# Substitutions in a nanobody against bacterial peptide deformylase

The target was bacterial peptide deformylase: MLMIHPIKTYPDRVLREKAKEVPRVTDEINRLCKDMIETMCAANGVGLAANQIGLSLRIITLETGSEKASSPLAVVNPEIVRLEGEEAGEEGCLSIPGFYEAVKRAQRVVLRGIDIEGKELRIECTGLLARACQHEVDHLNGILFVDHLSPVKKQLFKREYAKEKK

The starting binder was a 117-residue nanobody: EVQLVESGGGLVQPGGSLRLSCAASGGTSSIYEMGWFRQAPGKEREFVAAIRLSDGKAAYADSVKGRFTISADNSKNTAYLQMNSLKPEDTAVYYCAKMWGQYVDDWGQGTLVTVSS

Backbone model:
């Protein structure tokens, strides 16, 4: 039975934790990956990291399909092994609702990891998928997209976002 | 490349209403999510509302909940923003956006909404 997990929001401590490697894809890890896909899709997201559901494990999920055909994927122990180019683009985050800002990311990345069957996977990502890969891997290192903002914008975010959330 | 054209902006008194439209044209794929952002003078652009076209699921910024309603007509690739109980603080240029999850894909050119007596 698949479960929808509550999404943790800024400034929850778990969002700042460095996620632990998963030694192997057990049946429990496989089920968690499927739960994460369901959680991401229910939230209308195209990327999610386990930290965002309160679990400090190196697992991300990504929508890899087209606008017409959803194809979500879970990646265990993801690693970006190649970065090319640079492009600024507006990002939001399911853990920082309502806030969007431009962030520079590589235009192309190569992502490696383990799939839910325990097999090695390698995908070449461009455009929005490349941006999502970098965003989600950052989560596993306790990095939020707002950390990439200028120091002035970071300070304004911390002050104004916390005030609105109370 | 998708072209987003906003319309419906204008001058309105506090407490009044406006309906914004955003028509999407061009490109080869259907639109899966459309949204509205706004930028007031001297401020950064902020999220207002978004709607997923497949099922009509909407999300709103806290500052507009209960006053603004987003809707869509998939057959026309058009999103609408009904703005009620308008306040001077709602004065801004409103931008339509084509979105995919947490990311903005394309922006419109904007339509000005002025709320003043």
């Amino acid at each position: 039975m698949l479960m929808i997990h509550p999404i943790k929001t800024y400034p929850d401590r778990v969002l700042r934790e460095k996620a632990k490697e998963v030694p192997r894809v057990t049946d429990e890890i496989n089920r968690l990956c499927k739960d994460m896909i369901e959680t991401m899709c229910a939230a209308n997201g195209v990327g999610l990291a386990a930290n965002q559901i309160g679990l400090s494990l190196r697992i991300i999920t990504l929508e890899t399909g087209s606008e017409k055909a959803s194809s979500p994927l879970a990646v265990v122990n993801p690693e970006i092994v190649r970065l090319e180019g640079e492009e600024a683009g507006e990002e939001g985050c399911l853990s920082i609702p309502g806030f969007y800002e431009a962030v520079k990311r590589a235009q192309r990345v190569v992502l490696r990891g383990i799939d839910i069957e325990g097999k090695e996977l390698r995908i070449e990502c461009t455009g929005l998928l490349a941006r999502a890969c970098q965003h989600e891997v950052d989560h596993l290192n306790g990095i939020l997209f707002v950390d990439h903002l200028s120091p002035v914008k970071k300070q304004l975010f911390k002050r104004e976002y916390a005030k609105e959330k109370k | 490349e998708v072209q987003l054209v906003e319309s419906g902006g204008g001058l309105v008194q506090p407490g009044g209403s406006l309906r914004l439209s955003c028509a999407a044209s061009g490109g080869t794929s259907s639109i899966y999510e459309m949204g509205w952002f706004r930028q007031a003078p001297g401020k950064e652009r902020e999220f207002v509302a978004a709607i997923r076209l497949s099922d009509g699921k909407a999300a709103y910024a806290d500052s507009v909940k209960g006053r603004f309603t987003i809707s869509a007509d998939n057959s026309k690739n058009t999103a609408y923003l009904q703005m009620n109980s308008l306040k001077p603080e709602d004065t801004a240029v409103y931008y339509c956006a084509k979105m995919w999850g947490q990311y903005v894909d394309d922006w419109g050119q904007g339509t000005l909404v002025t709320v003043s007596s």

Numbering is sequential along each chain and follows no antibody scheme. All structures and outcomes here were computed, and none was measured.

In the starting model, the binder's CDR3 lay against the target's Gly45–Gly47 and Glu90–Leu94 stretches and a helix bearing Leu128, Arg131 and Ala132. CDR1 and CDR2 faced the target loops carrying Asn44 and Glu67, while the binder's Phe37, Phe47 and Met99 gathered around target Tyr100. Each trial was made from, and compared with, the best design so far, called the reference.

## 1. Arg52Ile

Arg52, in the binder's CDR2, rested against target Asn44 and hydrogen-bonded to it. As a variant of the starting design, Arg52Ile was predicted to be a far weaker binder. It could not be placed reliably on the target. Isoleucine has no polar side-chain group, so the loss of the hydrogen bond may have mattered in this background.

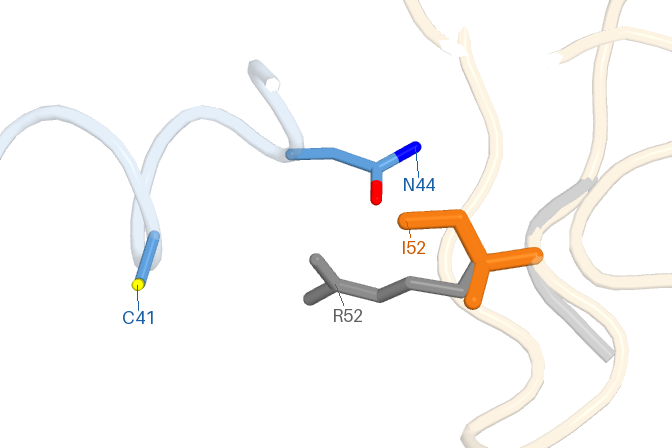
Arg52Ile laid onto the earlier pose, with the old side chain gray, the new one orange, and target Cys41 and Asn44 blue. Throughout, dashed lines are the polar contacts of just the one model drawn; the text counts only contacts that most of the models share.

## 2. Ser30Arg

Ser30, in CDR1, only grazed target Glu67 and Lys68. The Ser30Arg variant was predicted to perform better than the reference and took its place. Arg30 hydrogen-bonded to the backbone of Glu67. Its longer reach probably allowed this, and a positive charge would suit that acidic neighbor.

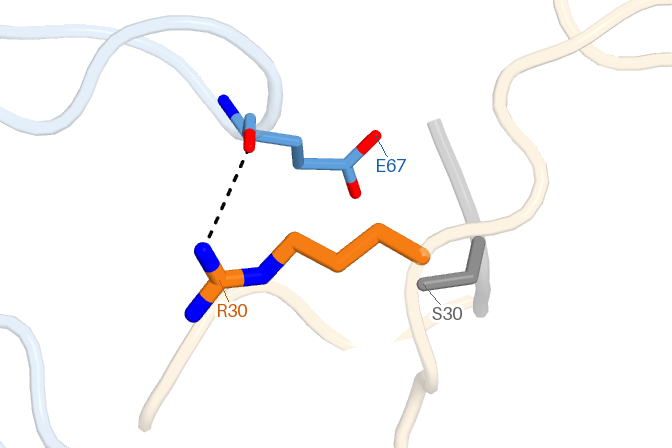
Ser30Arg beside target Glu67, with the old binder laid onto the new pose.

## 3. Glu33Asp/Tyr103Ser

In the new reference, CDR1's Glu33 brushed target Tyr100, while CDR3's Tyr103 nestled among target Val46, Glu91, Leu128, Arg131 and Ala132. Introduced together, these substitutions were a large setback for predicted binding. No dependable model of the complex emerged. Removing a well-surrounded aromatic ring seemed the likelier cause, although the shorter acid at 33 could have contributed.

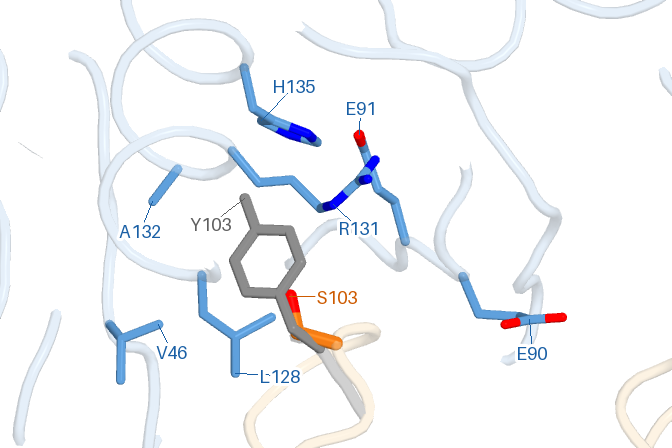
Tyr103Ser laid onto the earlier pose, among target residues including Val46, Glu91, Leu128 and Arg131.

## 4. Tyr103Trp

This time the binder's Tyr103 changed alone, in its niche between target Val46, Glu91 and the helix. The computed verdict on binding was much worse, and the variant's position was uncertain. Tryptophan is aromatic but bulkier and lacks the hydroxyl, which suggested that the niche needed something closer to tyrosine's shape or polarity.

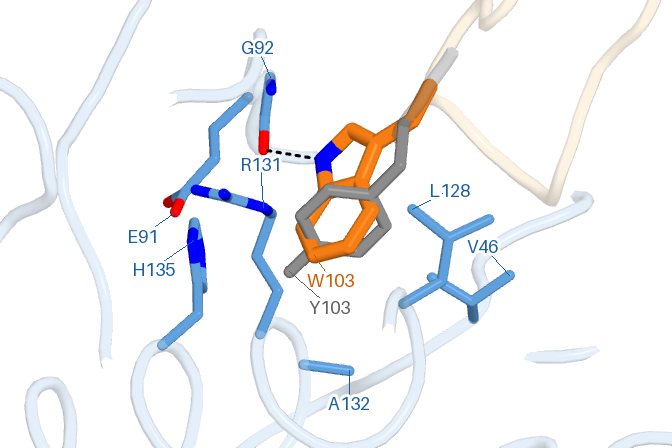
Tyr103Trp with nearby target residues, including Val46, Leu128, Arg131 and His135.

## 5. Tyr32Arg/Arg52Ile

CDR1's Tyr32 lay against target Glu67, and CDR2's Arg52 still touched target Asn44, though without its original hydrogen bond. With Tyr32Arg/Arg52Ile, the modelled complex strengthened, and both substitutions joined Arg30 in the reference.

Arg32 hydrogen-bonded to Asn44, as did the binder's Glu33 once again, while Ile52 sat against the same residue. The binder's Asp105 also lost its unfavorable proximity to target Glu67. Arg52Ile had fared badly in trial 1, so CDR1 may now have supplied the polar partners that Asn44 needed. The background also differed at position 30, however, and neither substitution could be credited alone.

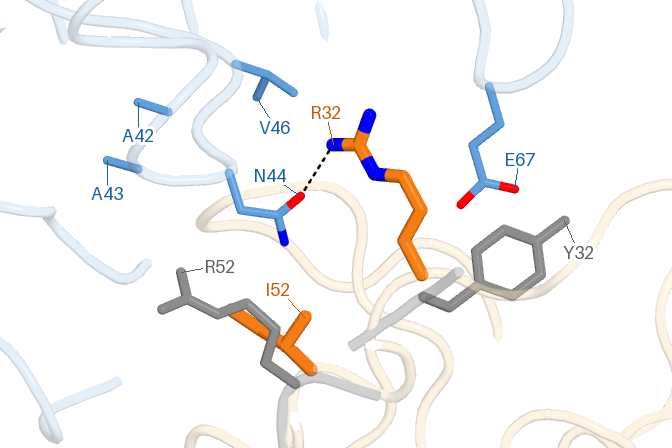
Tyr32Arg/Arg52Ile with target Ala42, Ala43, Asn44, Val46 and Glu67.

## 6. Arg32His/Val104Ala

The binder's Arg32 hydrogen-bonded to target Asn44, and CDR3's Val104 had only glancing contact with target Glu90 and Leu128. The double variant was predicted to be a much weaker binder than the reference. Its contacts could not be trusted. Histidine may have been too short to reach Asn44, but trimming Val104 could also have unsettled CDR3.

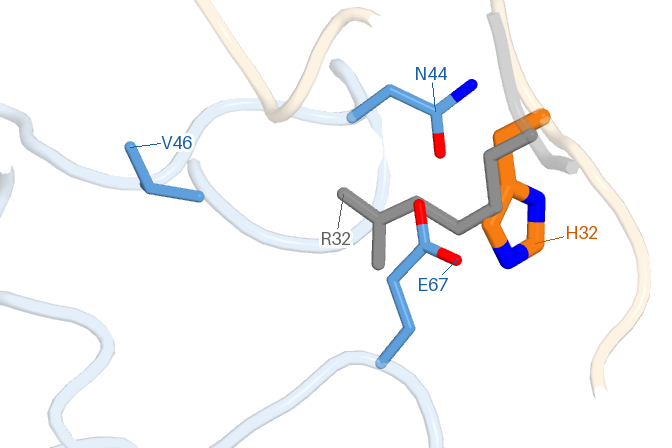
Arg32His near target Asn44, Val46 and Glu67.

## 7. Gln102Val

CDR3's Gln102 hydrogen-bonded to the backbone of target Val46 and Gly47, lay along Gly92, Cys93 and Leu94, and shared a main-chain hydrogen bond with Gly92. In the prediction, Gln102Val performed far worse than the reference.

Valine kept the main-chain bond and still touched Gly92 and Cys93, but lost the other contacts. The salt bridge from binder Arg45 to target Glu90 also disappeared. Gains elsewhere, including a hydrogen bond from binder Lys57 to the backbone of target Ala42, did not compensate. Glutamine's amide was probably satisfying backbone groups that a short hydrocarbon could not.

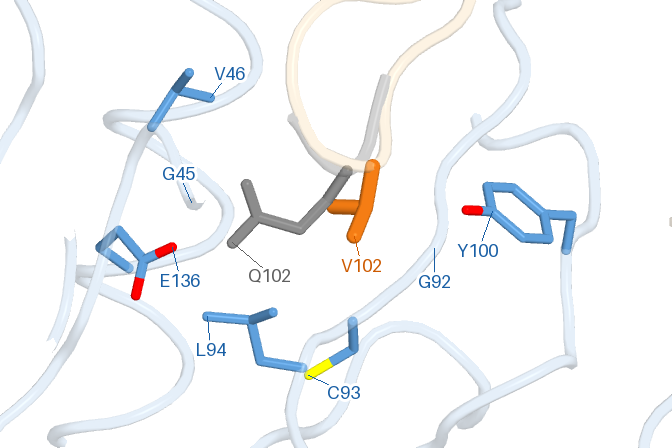
Gln102Val among target residues including Val46, Gly92, Cys93 and Leu94.

## 8. Arg32Lys/Val104Tyr

These substitutions replaced the binder's Arg32, bonded to target Asn44, and Val104, at the fringe of target Glu90 and Leu128. The pair was a major setback for expected binding and gave no credible docked arrangement. Lysine keeps arginine's charge without its hydrogen-bonding geometry, and tyrosine adds considerable bulk. Either could have been responsible.

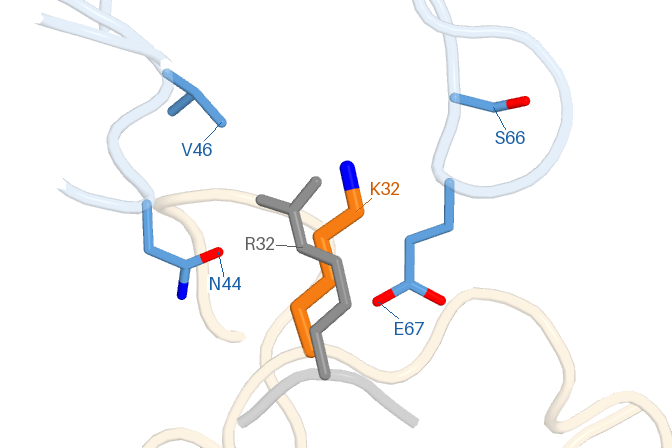
Arg32Lys laid onto the earlier pose, near target Asn44, Val46, Ser66 and Glu67.

## 9. Arg30Gln/Lys98Met

By now the binder's Arg30 only skimmed target Glu67, whereas CDR3's Lys98 formed a salt bridge with it. Predicted binding worsened sharply. Neither new residue held a consistent target contact. The binder's Arg45 also lost its bridge to target Glu90, and its Tyr103 lost touch with target Leu128. Removing positive charge near Glu67 was a plausible cause, particularly at 98, though that substitution was never tested alone.

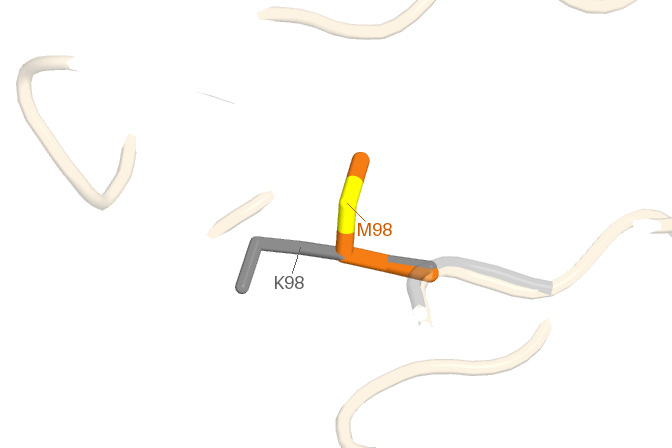
Lys98Met with the old binder laid onto the new pose and no target residue near enough to draw.

## 10. Arg32Ile/Asp105Tyr

The binder's Arg32 was a hydrogen-bond partner of target Asn44, and CDR3's Asp105 leaned on target Leu128. With both replaced, the computed complex weakened greatly, and its geometry became unreliable. Isoleucine could not reproduce arginine's side-chain bond, but crowding by the new tyrosine was also possible.

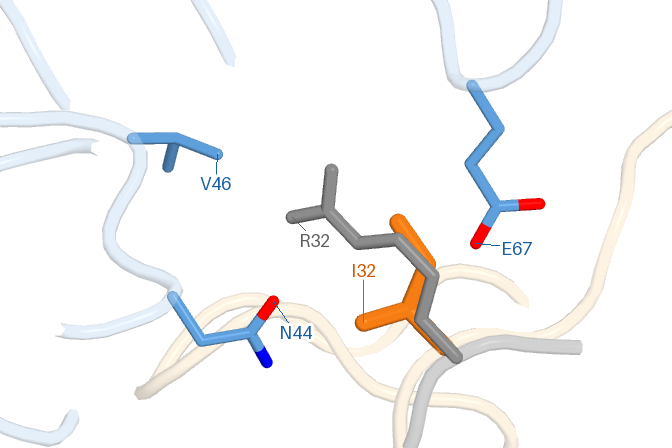
Arg32Ile laid onto the earlier pose, with target Asn44, Val46 and Glu67.

## 11. Ile52Leu

The binder's Ile52 sat against target Asn44. As a variant of the reference, Ile52Leu was predicted to bind far more weakly. There was no trustworthy placement to explain so large an effect from an isomer. Isoleucine's branching close to the backbone may have suited the local shape.

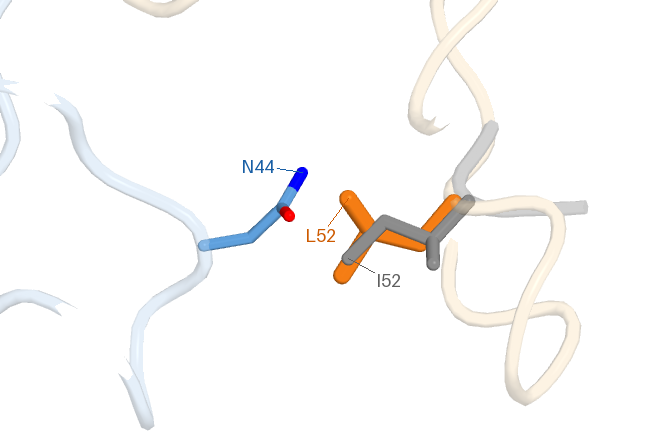
Ile52Leu laid onto the earlier pose, beside target Asn44.

## 12. Trp100Lys/Gln102Asp

CDR3's Trp100 covered target Val46, Glu63 and Leu128, while its neighbor Gln102 bonded to the target backbone at Val46, Gly47 and Gly92. The variant's predicted performance fell far below the reference, with no clear binding mode. Lysine removed a broad hydrophobic face, and aspartate put a shorter, charged group in place of a neutral amide. Both may have hurt.

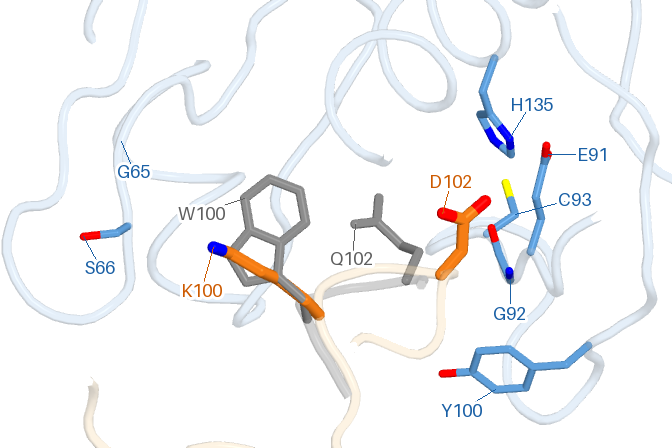
Trp100Lys/Gln102Asp laid onto the earlier pose, with target residues including Gly65, Glu91, Gly92 and Cys93.

## 13. Ile52Glu

Here an acid replaced the binder's Ile52, next to target Asn44. The substitution was a large setback for modelled binding. Glu52 still touched Asn44, and binder Trp100 gained contact with target Leu129, so the contacts did not explain the drop. A negative charge near the binder's own Glu33 might have been costly, although the leucine result suggested that shape mattered too.

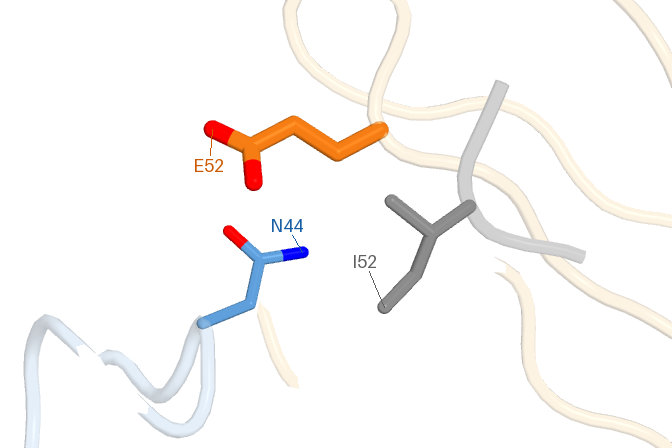
Ile52Glu next to target Asn44.

## 14. Arg32Leu/Trp100Ile

The binder's Arg32 bonded to target Asn44, and its Trp100 spanned target Val46, Glu63 and Leu128. The verdict on predicted binding was far worse, and the variant found no well-defined position. Aliphatic side chains probably could not stand in for the polar tip, the large ring, or both.

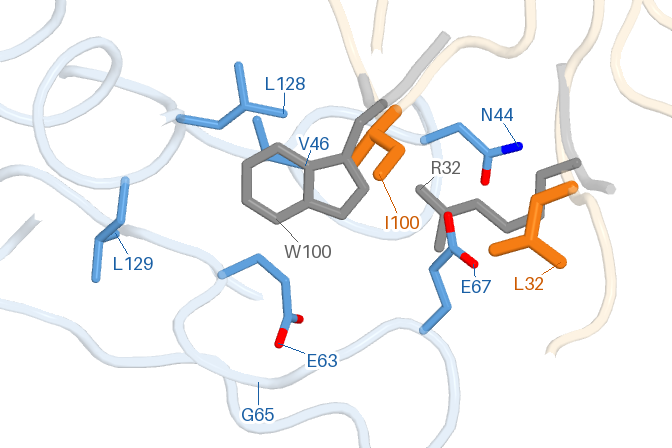
Arg32Leu/Trp100Ile with target residues including Asn44, Val46, Glu63 and Leu128.

## 15. Asp105Lys

The binder's Asp105 rested on target Leu128. Owing to Asp105Lys, the predicted complex strengthened, and this variant became the reference. Lys105 touched the same leucine and showed no new salt bridge. Its methylene chain may have made a better hydrophobic neighbor, and its charge may have suited a site containing target Glu63, Glu67 and Glu90.

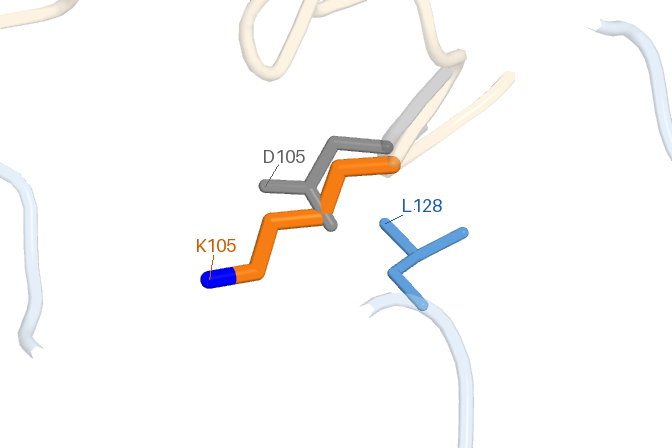
Asp105Lys beside target Leu128.

## 16. Gln102Phe

The binder's Gln102 still linked the target backbone at Val46 and Gly47 with the Gly92–Leu94 loop. Gln102Phe was predicted to be a far weaker binder than the reference. The ring contacted target Gly45, Gly92, Leu94 and Tyr100, and the main-chain bond to Gly92 survived. As with valine, the bonds to Val46 and Gly47 vanished, suggesting that nonpolar contact could not replace them.

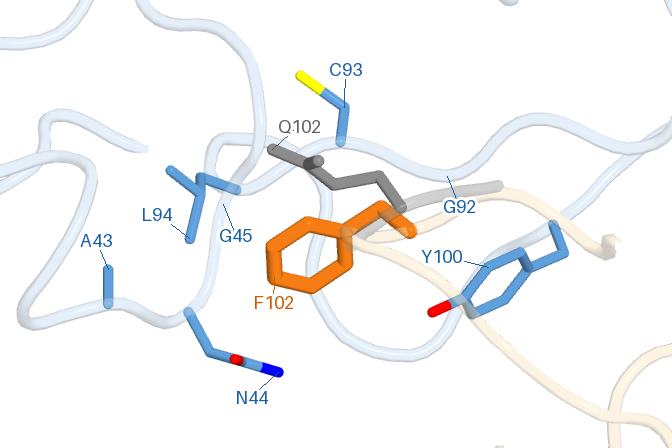
Gln102Phe among target residues including Gly45, Gly92, Leu94 and Tyr100.

## 17. Arg30Ser

This substitution restored the starting serine in place of binder Arg30, which had only marginal contact with target Glu67. The variant was predicted to perform about on par with the reference, which kept Arg30. Serine grazed Glu67 in much the same way. Arginine's earlier advantage had apparently faded once its hydrogen bond to the target backbone was gone.

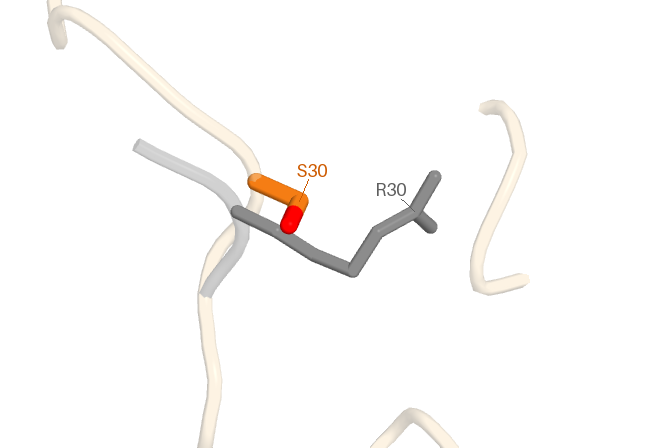
Arg30Ser, with no target residue close enough to be shown.

## The final design and what the target favored

The best design carried Ser30Arg/Tyr32Arg/Arg52Ile/Asp105Lys. Its interface was modelled with confidence, and its predicted binding was far better than that of the starting nanobody.

Its sequence was: EVQLVESGGGLVQPGGSLRLSCAASGGTSRIREMGWFRQAPGKEREFVAAIILSDGKAAYADSVKGRFTISADNSKNTAYLQMNSLKPEDTAVYYCAKMWGQYVKDWGQGTLVTVSS

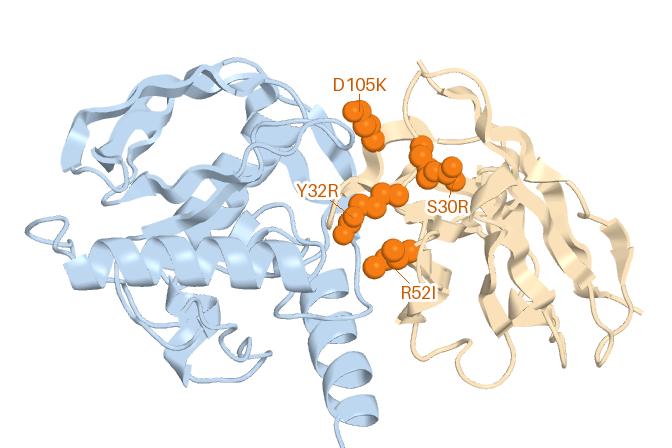
The whole final complex, with the target pale blue, the binder pale orange and the side chains that differ from the start as orange spheres.

In CDR3, the predictions favored glutamine at 102, to hydrogen-bond with the target backbone at Val46 and Gly47, and tyrosine at 103, to fit against the helix. Lysine was preferred to aspartate at 105, beside target Leu128. Single substitutions supported each of these choices. The case for binder Trp100 on the hydrophobic patch, and for Lys98 opposite target Glu67, rested on contacts and paired substitutions.

Around target Asn44, the favored arrangement was hydrogen bonding from binder Arg32 and Glu33 with Ile52 alongside, best treated as a unit because isoleucine alone hurt the starting design. Position 30 ultimately accepted serine or arginine. The binder's Phe37, Phe47 and Met99 around target Tyr100 were never varied, so their importance remained untested.

The predictions argued against valine or phenylalanine at 102, tryptophan at 103, leucine or glutamate at 52, and combinations that removed Arg32, Lys98, Trp100 or Tyr103. Even conservative swaps were costly in these models, so the target appeared to favor specific side-chain shapes as well as suitable charge and polarity.